Designing a minibinder for a deoR-type helix-turn-helix protein

The target is an HTH deoR-type domain-containing protein from Niabella ginsenosidivorans.

Target sequence: MQKFNFMIRHLFKEERRMIILDELKTKKRVVNKELADFLQVSCNTIRQDIKDLARVNRLTIVHGGALPIEPNSVR

Starting binder: QKELEELIRQARLLFKIMLFRQRYFEKYGKPIPGEMARAIEEFRKELPEYFGEEEEVEEVEEEITEEELEQMEENLEEMVEVMKELIKLLKAQ

Predicted structure:
Amino acid sequence: MQKFNFMIRHLFKEERRMIILDELKTKKRVVNKELADFLQVSCNTIRQDIKDLARVNRLTIVHGGALPIEPNSVR
Amino acid sequence: QKELEELIRQARLLFKIMLFRQRYFEKYGKPIPGEMARAIEEFRKELPEYFGEEEEVEEVEEEITEEELEQMEENLEEMVEVMKELIKLLKAQ
Repeated sequence: MQKFNFMIRHLFKEERRMIILDELKTKKRVVNKELADFLQVSCNTIRQDIKDLARVNRLTIVHGGALPIEPNSVR
Repeated sequence: QKELEELIRQARLLFKIMLFRQRYFEKYGKPIPGEMARAIEEFRKELPEYFGEEEEVEEVEEEITEEELEQMEENLEEMVEVMKELIKLLKAQ
């Protein structure tokens, strides 16, 4: 399993961002520290990814993480 | 139990990465390596109880560089070996 950890540390940013979106879909939230630990990157790395995804309207930033964009159900 | 959950999480992660890379090979007109395609199918066949449904990967708008695509090709064989090891470990549970 050492090869698994090596591969995870060297994921491309596009792959990491895909994973963030997948976490939102399955767990309904992302916690920066938890995901950073799982992917073996810094929290700042995850925070930057989340910031970039928010810029293109793929998630909502909250303290320490992210939530899905709510469906437009009340408008 | 925690070890099993971690193995499932690792397997799901690697499966998604492989699907994502397959999309980029297609997008940039590179041949999809046969062992990659077979590994993806083996994963779906051997672990349906852990994933339940066909998984699709989320698209991101960022382009990858030619250098990144080349690096994806360079480590593919190792990724397939890790996928096979994860399947083996999960079936041993």

Every structure and outcome here is a computer prediction, and none comes from a laboratory measurement.

What does K16S+E59Q do to the starting binder?

Result: The pair is predicted to impair binding and is dropped. Lys16, in the binder's first helix, lies against the target's Met18 and forms a salt bridge with its Asp22. Serine keeps only the Met18 contact, and the binder's Arg12 also loses its bridge to Asp22. In the binder's loop, Gln59 preserves a backbone hydrogen bond to the target's Arg58, so leaving Asp22 unpaired seems the likelier cost.

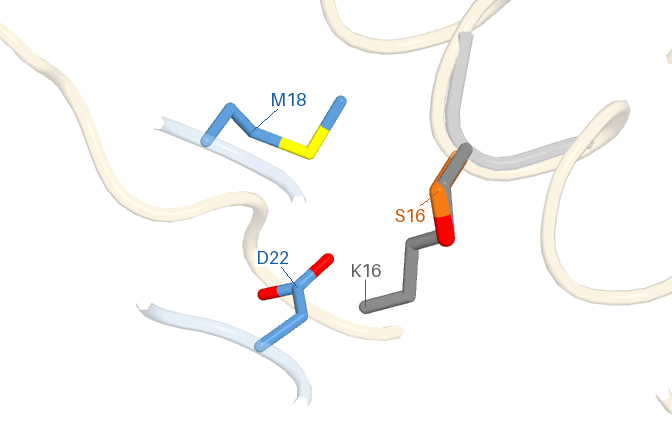
K16S near the target's Met18 and Asp22, with the old side chain gray, the new one orange and target residues blue. Dashes in these pictures mark polar contacts in a single prediction; the text goes by what most predictions agree on, which may be fewer bonds.

How does F20L+R21L fare?

Result: It is predicted to be very harmful, and the starting binder stays. In the first helix, Phe20 covers the target's Glu14, Glu15 and Met18, while Arg21 pairs with Glu15. Leucines offer neither the broad ring nor the positive charge, but no reliable bound arrangement emerges to show which loss matters.

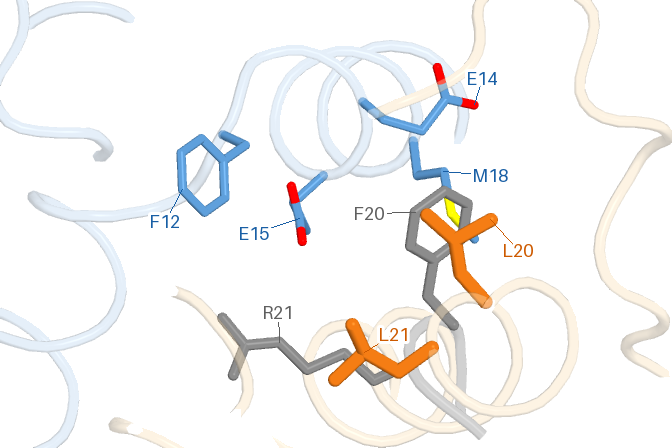
F20L+R21L with the target's Phe12, Glu14, Glu15 and Met18.

What about E59D+M72K?

Result: Predicted binding hardly changes, and neither mutation is kept. Asp59 maintains the backbone hydrogen bond. In the third helix, Lys72 touches the target's Phe12 as methionine did and adds salt bridges to its Glu14 and Glu15. The binder's Glu68 meanwhile leaves Phe12, so gains and losses may cancel.

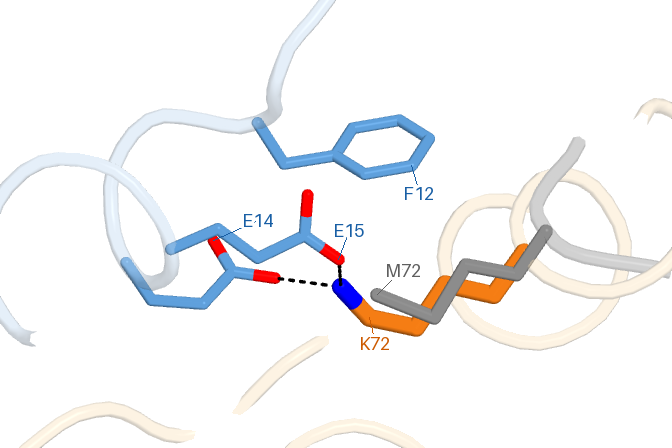
M72K beside the target's Phe12, Glu14 and Glu15.

How does the first helix respond to I17A+R21P?

Result: This candidate is predicted to impair binding severely and is discarded. The binder's Ile17 normally rests on the target's Leu11, which alanine may be too short to reach. Proline removes the charge facing the target's Glu15 and tends to disrupt helices. These remain inferences, since the complex cannot be modelled with confidence.

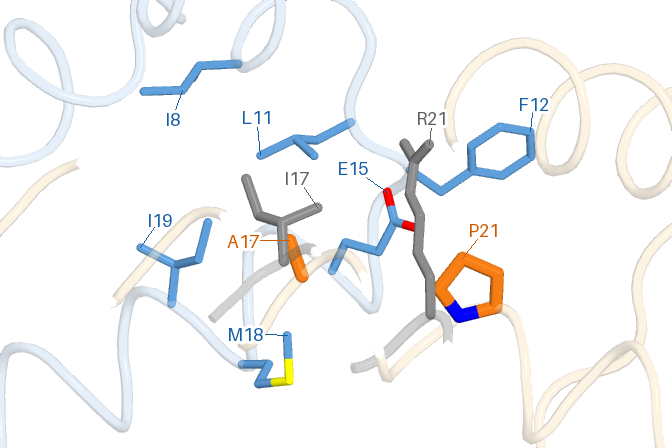
I17A+R21P with the target's Ile8, Leu11, Phe12, Glu15, Met18 and Ile19.

What follows from I17V+G34E+E54P+E62G?

Result: The combination is predicted to improve binding and becomes the best design so far. Val17 still reaches the target's Leu11, while binder positions 34 and 54 make no lasting target contact. In the loop, Gly62 gives up a salt bridge to the target's Arg17 but removes a negative charge near its Glu14. The binder's Arg9 also gains a bridge to the target's Glu34. Reduced repulsion may help, though no single mutation can be credited.

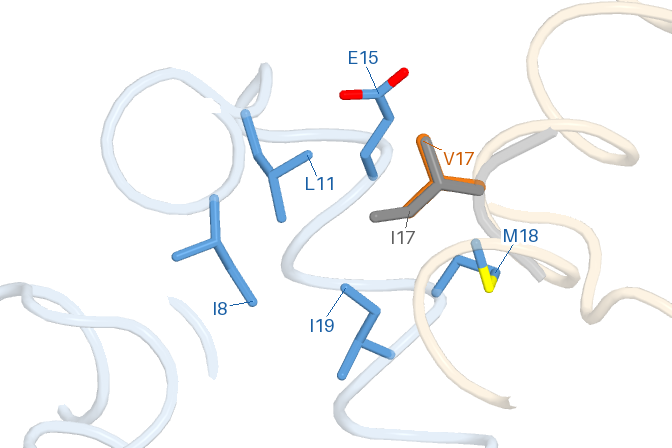
I17V among the target's Ile8, Leu11, Glu15, Met18 and Ile19.

With those mutations in place, what does Y24I+E68Q do?

Result: It is predicted to be helpful, and both mutations carry forward. The binder's Tyr24 only grazed the target's Glu14, and isoleucine has no stable contact. Gln68, in the third helix, lies on the target's Phe12 just as glutamate did. These small differences explain little. The benefit may come from the loop, where the binder's Glu61 now meets the target's Val56 and pairs with its Arg58.

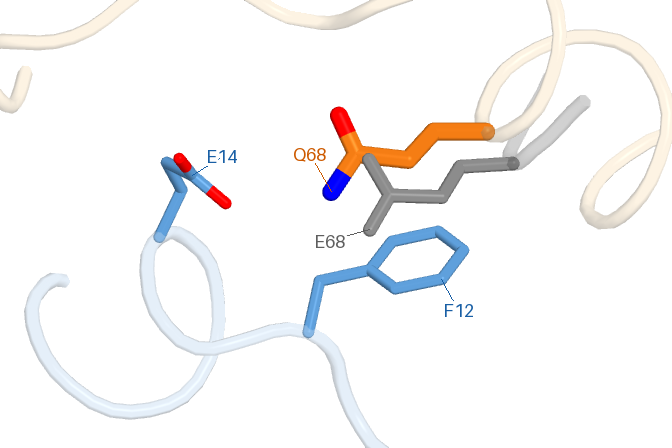
E68Q near the target's Phe12 and Glu14.

What is the effect of R12K+E61P?

Result: The mutations are predicted to impair binding and are set aside. Lys12 in the first helix stays positive but loses arginine's bridge to the target's Asp22, perhaps because it is shorter. Pro61 still touches the target's Val56 but cannot pair with its Arg58. Either lost bridge could contribute.

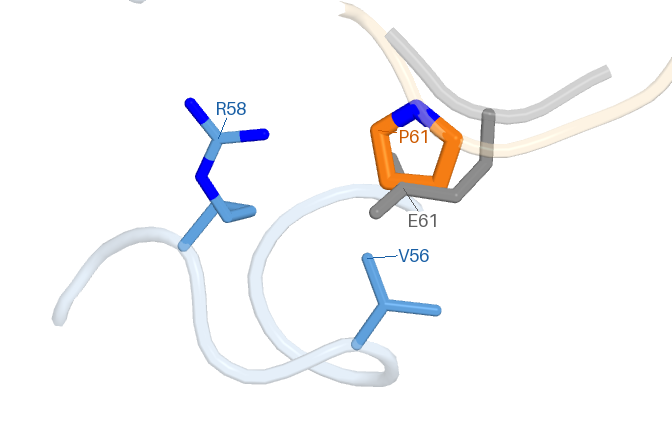
E61P beside the target's Val56 and Arg58.

How does E58Q+E81D compare with the best design so far?

Result: It is predicted to be much more weakly binding and is not kept. The binder's loop residue Glu58 touches the target's Leu21 and pairs with its Lys25 and Arg58. Glutamine trades those bridges for contact with the target's Met18, including a hydrogen bond to its backbone. In the third helix, the shorter Asp81 loses glutamate's bridge to the target's Lys3. Polar contacts also vanish at binder positions 9, 12 and 59, suggesting a wider disturbance.

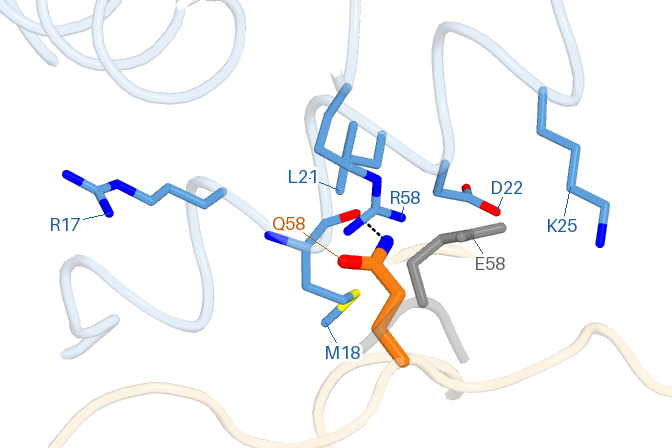
E58Q with the target's Arg17, Met18, Leu21, Asp22, Lys25 and Arg58.

What happens with R21L+E85D?

Result: A large loss of binding is predicted, so the pair is dropped. Leu21 touches the target's Glu15 but cannot balance its charge. In the third helix, Asp85 loses glutamate's contact with the target's Met1, and the binder's Arg9 also loses its salt bridges. Every candidate replacing Arg21 has fared badly, which suggests that its charge matters, although it never changes alone.

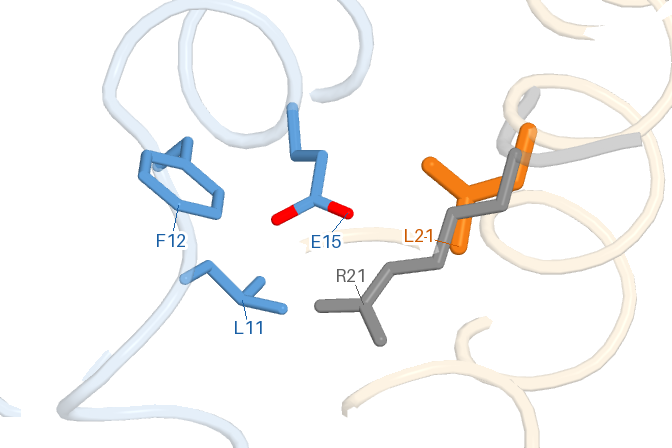
R21L near the target's Leu11, Phe12 and Glu15.

Where does E61K+E81D lead?

Result: It is predicted to be very harmful and is discarded. The binder's Lys61 leaves the target's Val56 and puts a positive charge near its Arg58, replacing attraction with likely repulsion. The backbone hydrogen bond from binder position 59 disappears too, and Asp81 again fails to pair with the target's Lys3.

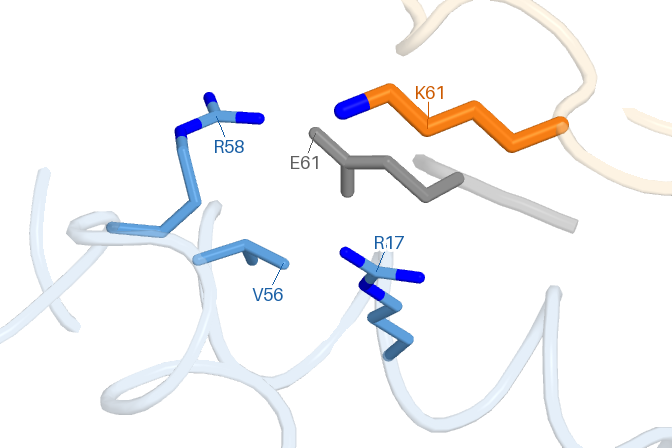
E61K with the target's Arg17, Val56 and Arg58.

What does K16R+E63A+Q68E+E78D change?

Result: The set is predicted to be harmless but brings no gain, so it is not adopted. Arg16 keeps the bridge to the target's Asp22 while losing contact with its Met18. Ala63 in the loop, like the glutamate before it, only brushes the target's Glu14. In the third helix, Glu68 stays on the target's Phe12 and Asp78 gains a bridge to its Lys3. Either positive residue seems acceptable at binder position 16.

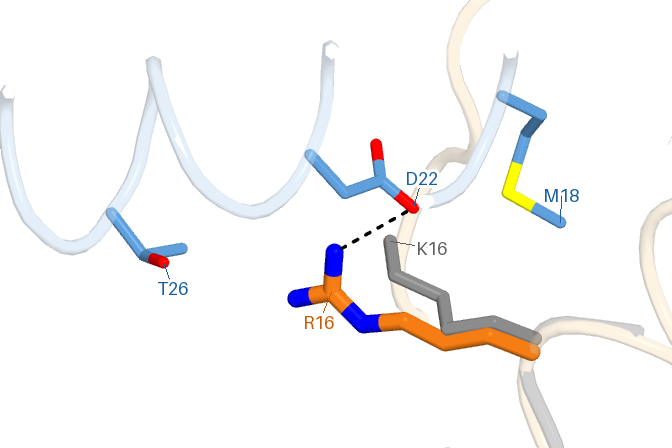
K16R beside the target's Met18, Asp22 and Thr26.

How does R9K+F20W+E58Q+Q68N turn out?

Result: This candidate is predicted to impair binding and is left behind. In the first helix, Lys9 loses arginine's bridges to the target's Glu23 and Glu34, yet remains near its positive Lys27 and against its Phe38. The binder's Gln58 keeps the Leu21 contact without its bridges. Trp20 and Asn68 touch the same target residues as their predecessors, making the lost charge pairs the more plausible cause.

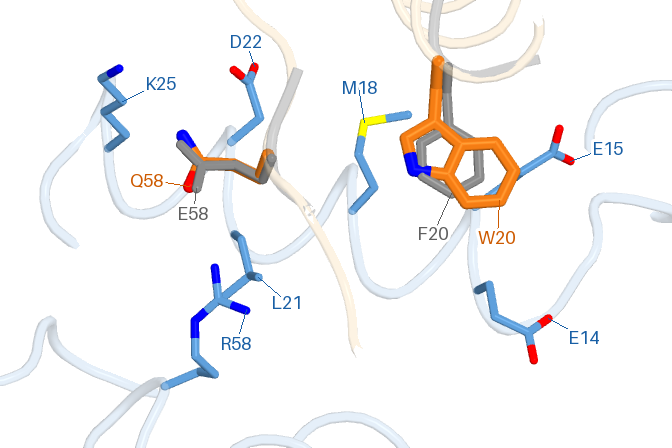
E58Q+F20W with the target's Glu14, Glu15, Met18, Leu21, Asp22, Lys25 and Arg58.

What difference does E6V+V82Y make?

Result: Predicted binding stays about the same, and the best design so far stands. The binder's Glu6 only skimmed the target's Phe38, so valine has little to lose. In the third helix, Tyr82 meets the target's Lys3, Phe4 and Met7 as valine did, suggesting room for a larger side chain. The binder's Glu61 loses its contacts too, so its bridge may not be essential.

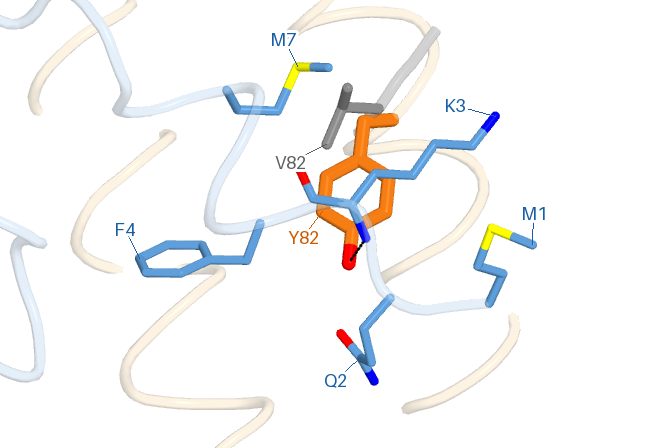
V82Y near the target's Met1, Gln2, Lys3, Phe4 and Met7.

And F20R+V82I?

Result: The pair is predicted to be harmful and is dropped. The binder's Arg20 adds a salt bridge to the target's Glu15 and still touches its Met18, but no longer covers its Glu14. Ile82 loses the target's Phe4, and binder positions 9 and 58 shed contacts as well. The new bridge apparently cannot repay these losses.

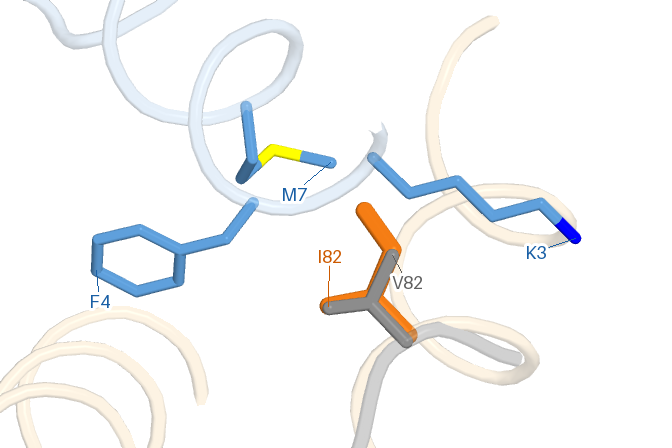
V82I beside the target's Lys3, Phe4 and Met7.

What comes of Q10E+L13P+M79R+V82I?

Result: Together they are predicted to impair binding greatly, and none is kept. In the first helix, Glu10 stays on the target's Phe4 and adds its Met1. Leu13 touches the target's Phe4, Ile8, Ile19 and Phe38, whereas proline reaches only the latter two and may distort the helix. In the third helix, Arg79 brings a charge against the target's nonpolar Met7, and Ile82 again misses Phe4. Any of these last three mutations could be costly.

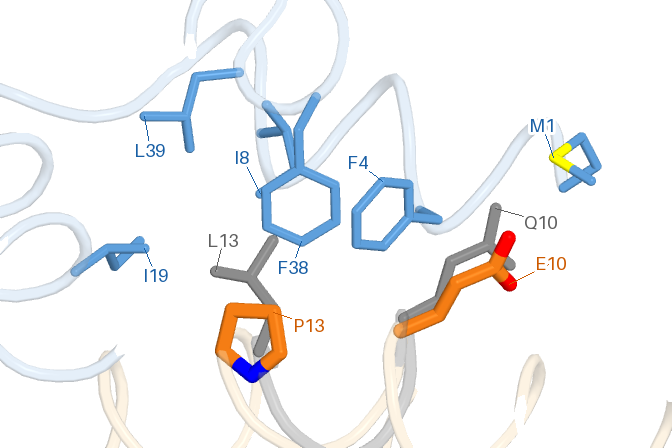
L13P+Q10E with the target's Met1, Phe4, Ile8, Ile19, Phe38 and Leu39.

What does L13A+E58I do?

Result: The pair is predicted to improve binding and is kept. Ala13 retains only the target's Phe38, while the binder's Val17 picks up its Ile19. Ile58 gives up the salt bridges and lies across the target's Met18, Leu21 and Asp22. Nonpolar coverage may suit this spot better than charge, and alanine may preserve the helix in a way proline cannot, though neither mutation is tested alone.

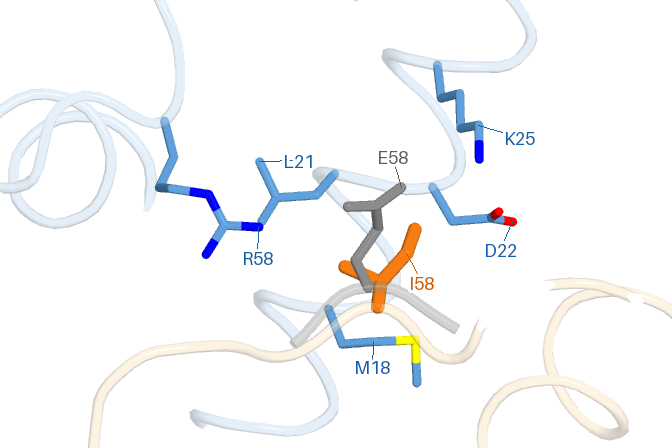
E58I with the target's Met18, Leu21, Asp22, Lys25 and Arg58.

This candidate is the best overall, carrying L13A+I17V+Y24I+G34E+E54P+E58I+E62G+E68Q. Its modelled interface is confident, and it is predicted to bind far better than the starting binder.

Final binder: QKELEELIRQARALFKVMLFRQRIFEKYGKPIPEEMARAIEEFRKELPEYFGEPEEVIEVEGEITEEQLEQMEENLEEMVEVMKELIKLLKAQ

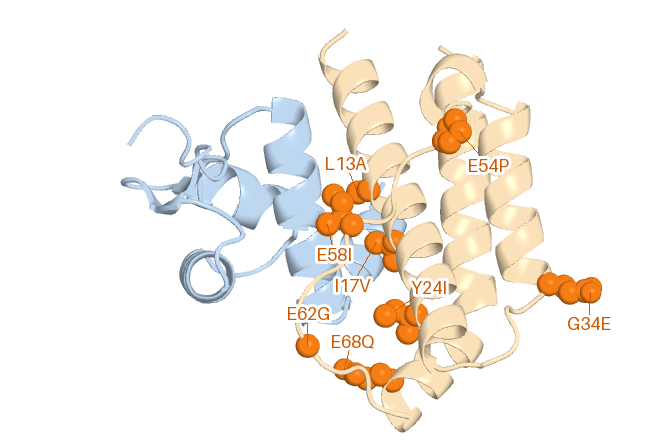
The final complex, with the target pale blue, the binder pale orange and side chains that differ from the start as orange spheres.

What does this target want from a binder? Along the first helix, the predictions favor positive side chains facing its acidic residues: Arg9 at Glu23, Arg12 and lysine or arginine 16 at Asp22, and Arg21 at Glu15. Between them they favor Val17 on the target's Leu11 and Ile19, and an aromatic ring at 20 over its Glu14, Glu15 and Met18. Position 13 can be as small as alanine.

In the binder's loop, they favor Ile58 on the target's Met18 and Leu21, with a backbone hydrogen bond from 59 and a glutamate at 61 toward the target's Arg58. In the third helix, they retain Met72 on the target's Phe12, Met79 and Val82 on its Met7, Glu81 at its Lys3, and Glu85 and Leu86 on its Met1.

The predictions disfavor proline within the first helix, loss of its charge pairs, lysine at 61 and shortening Glu81. Because mutations always come in groups here, each preference remains an inference.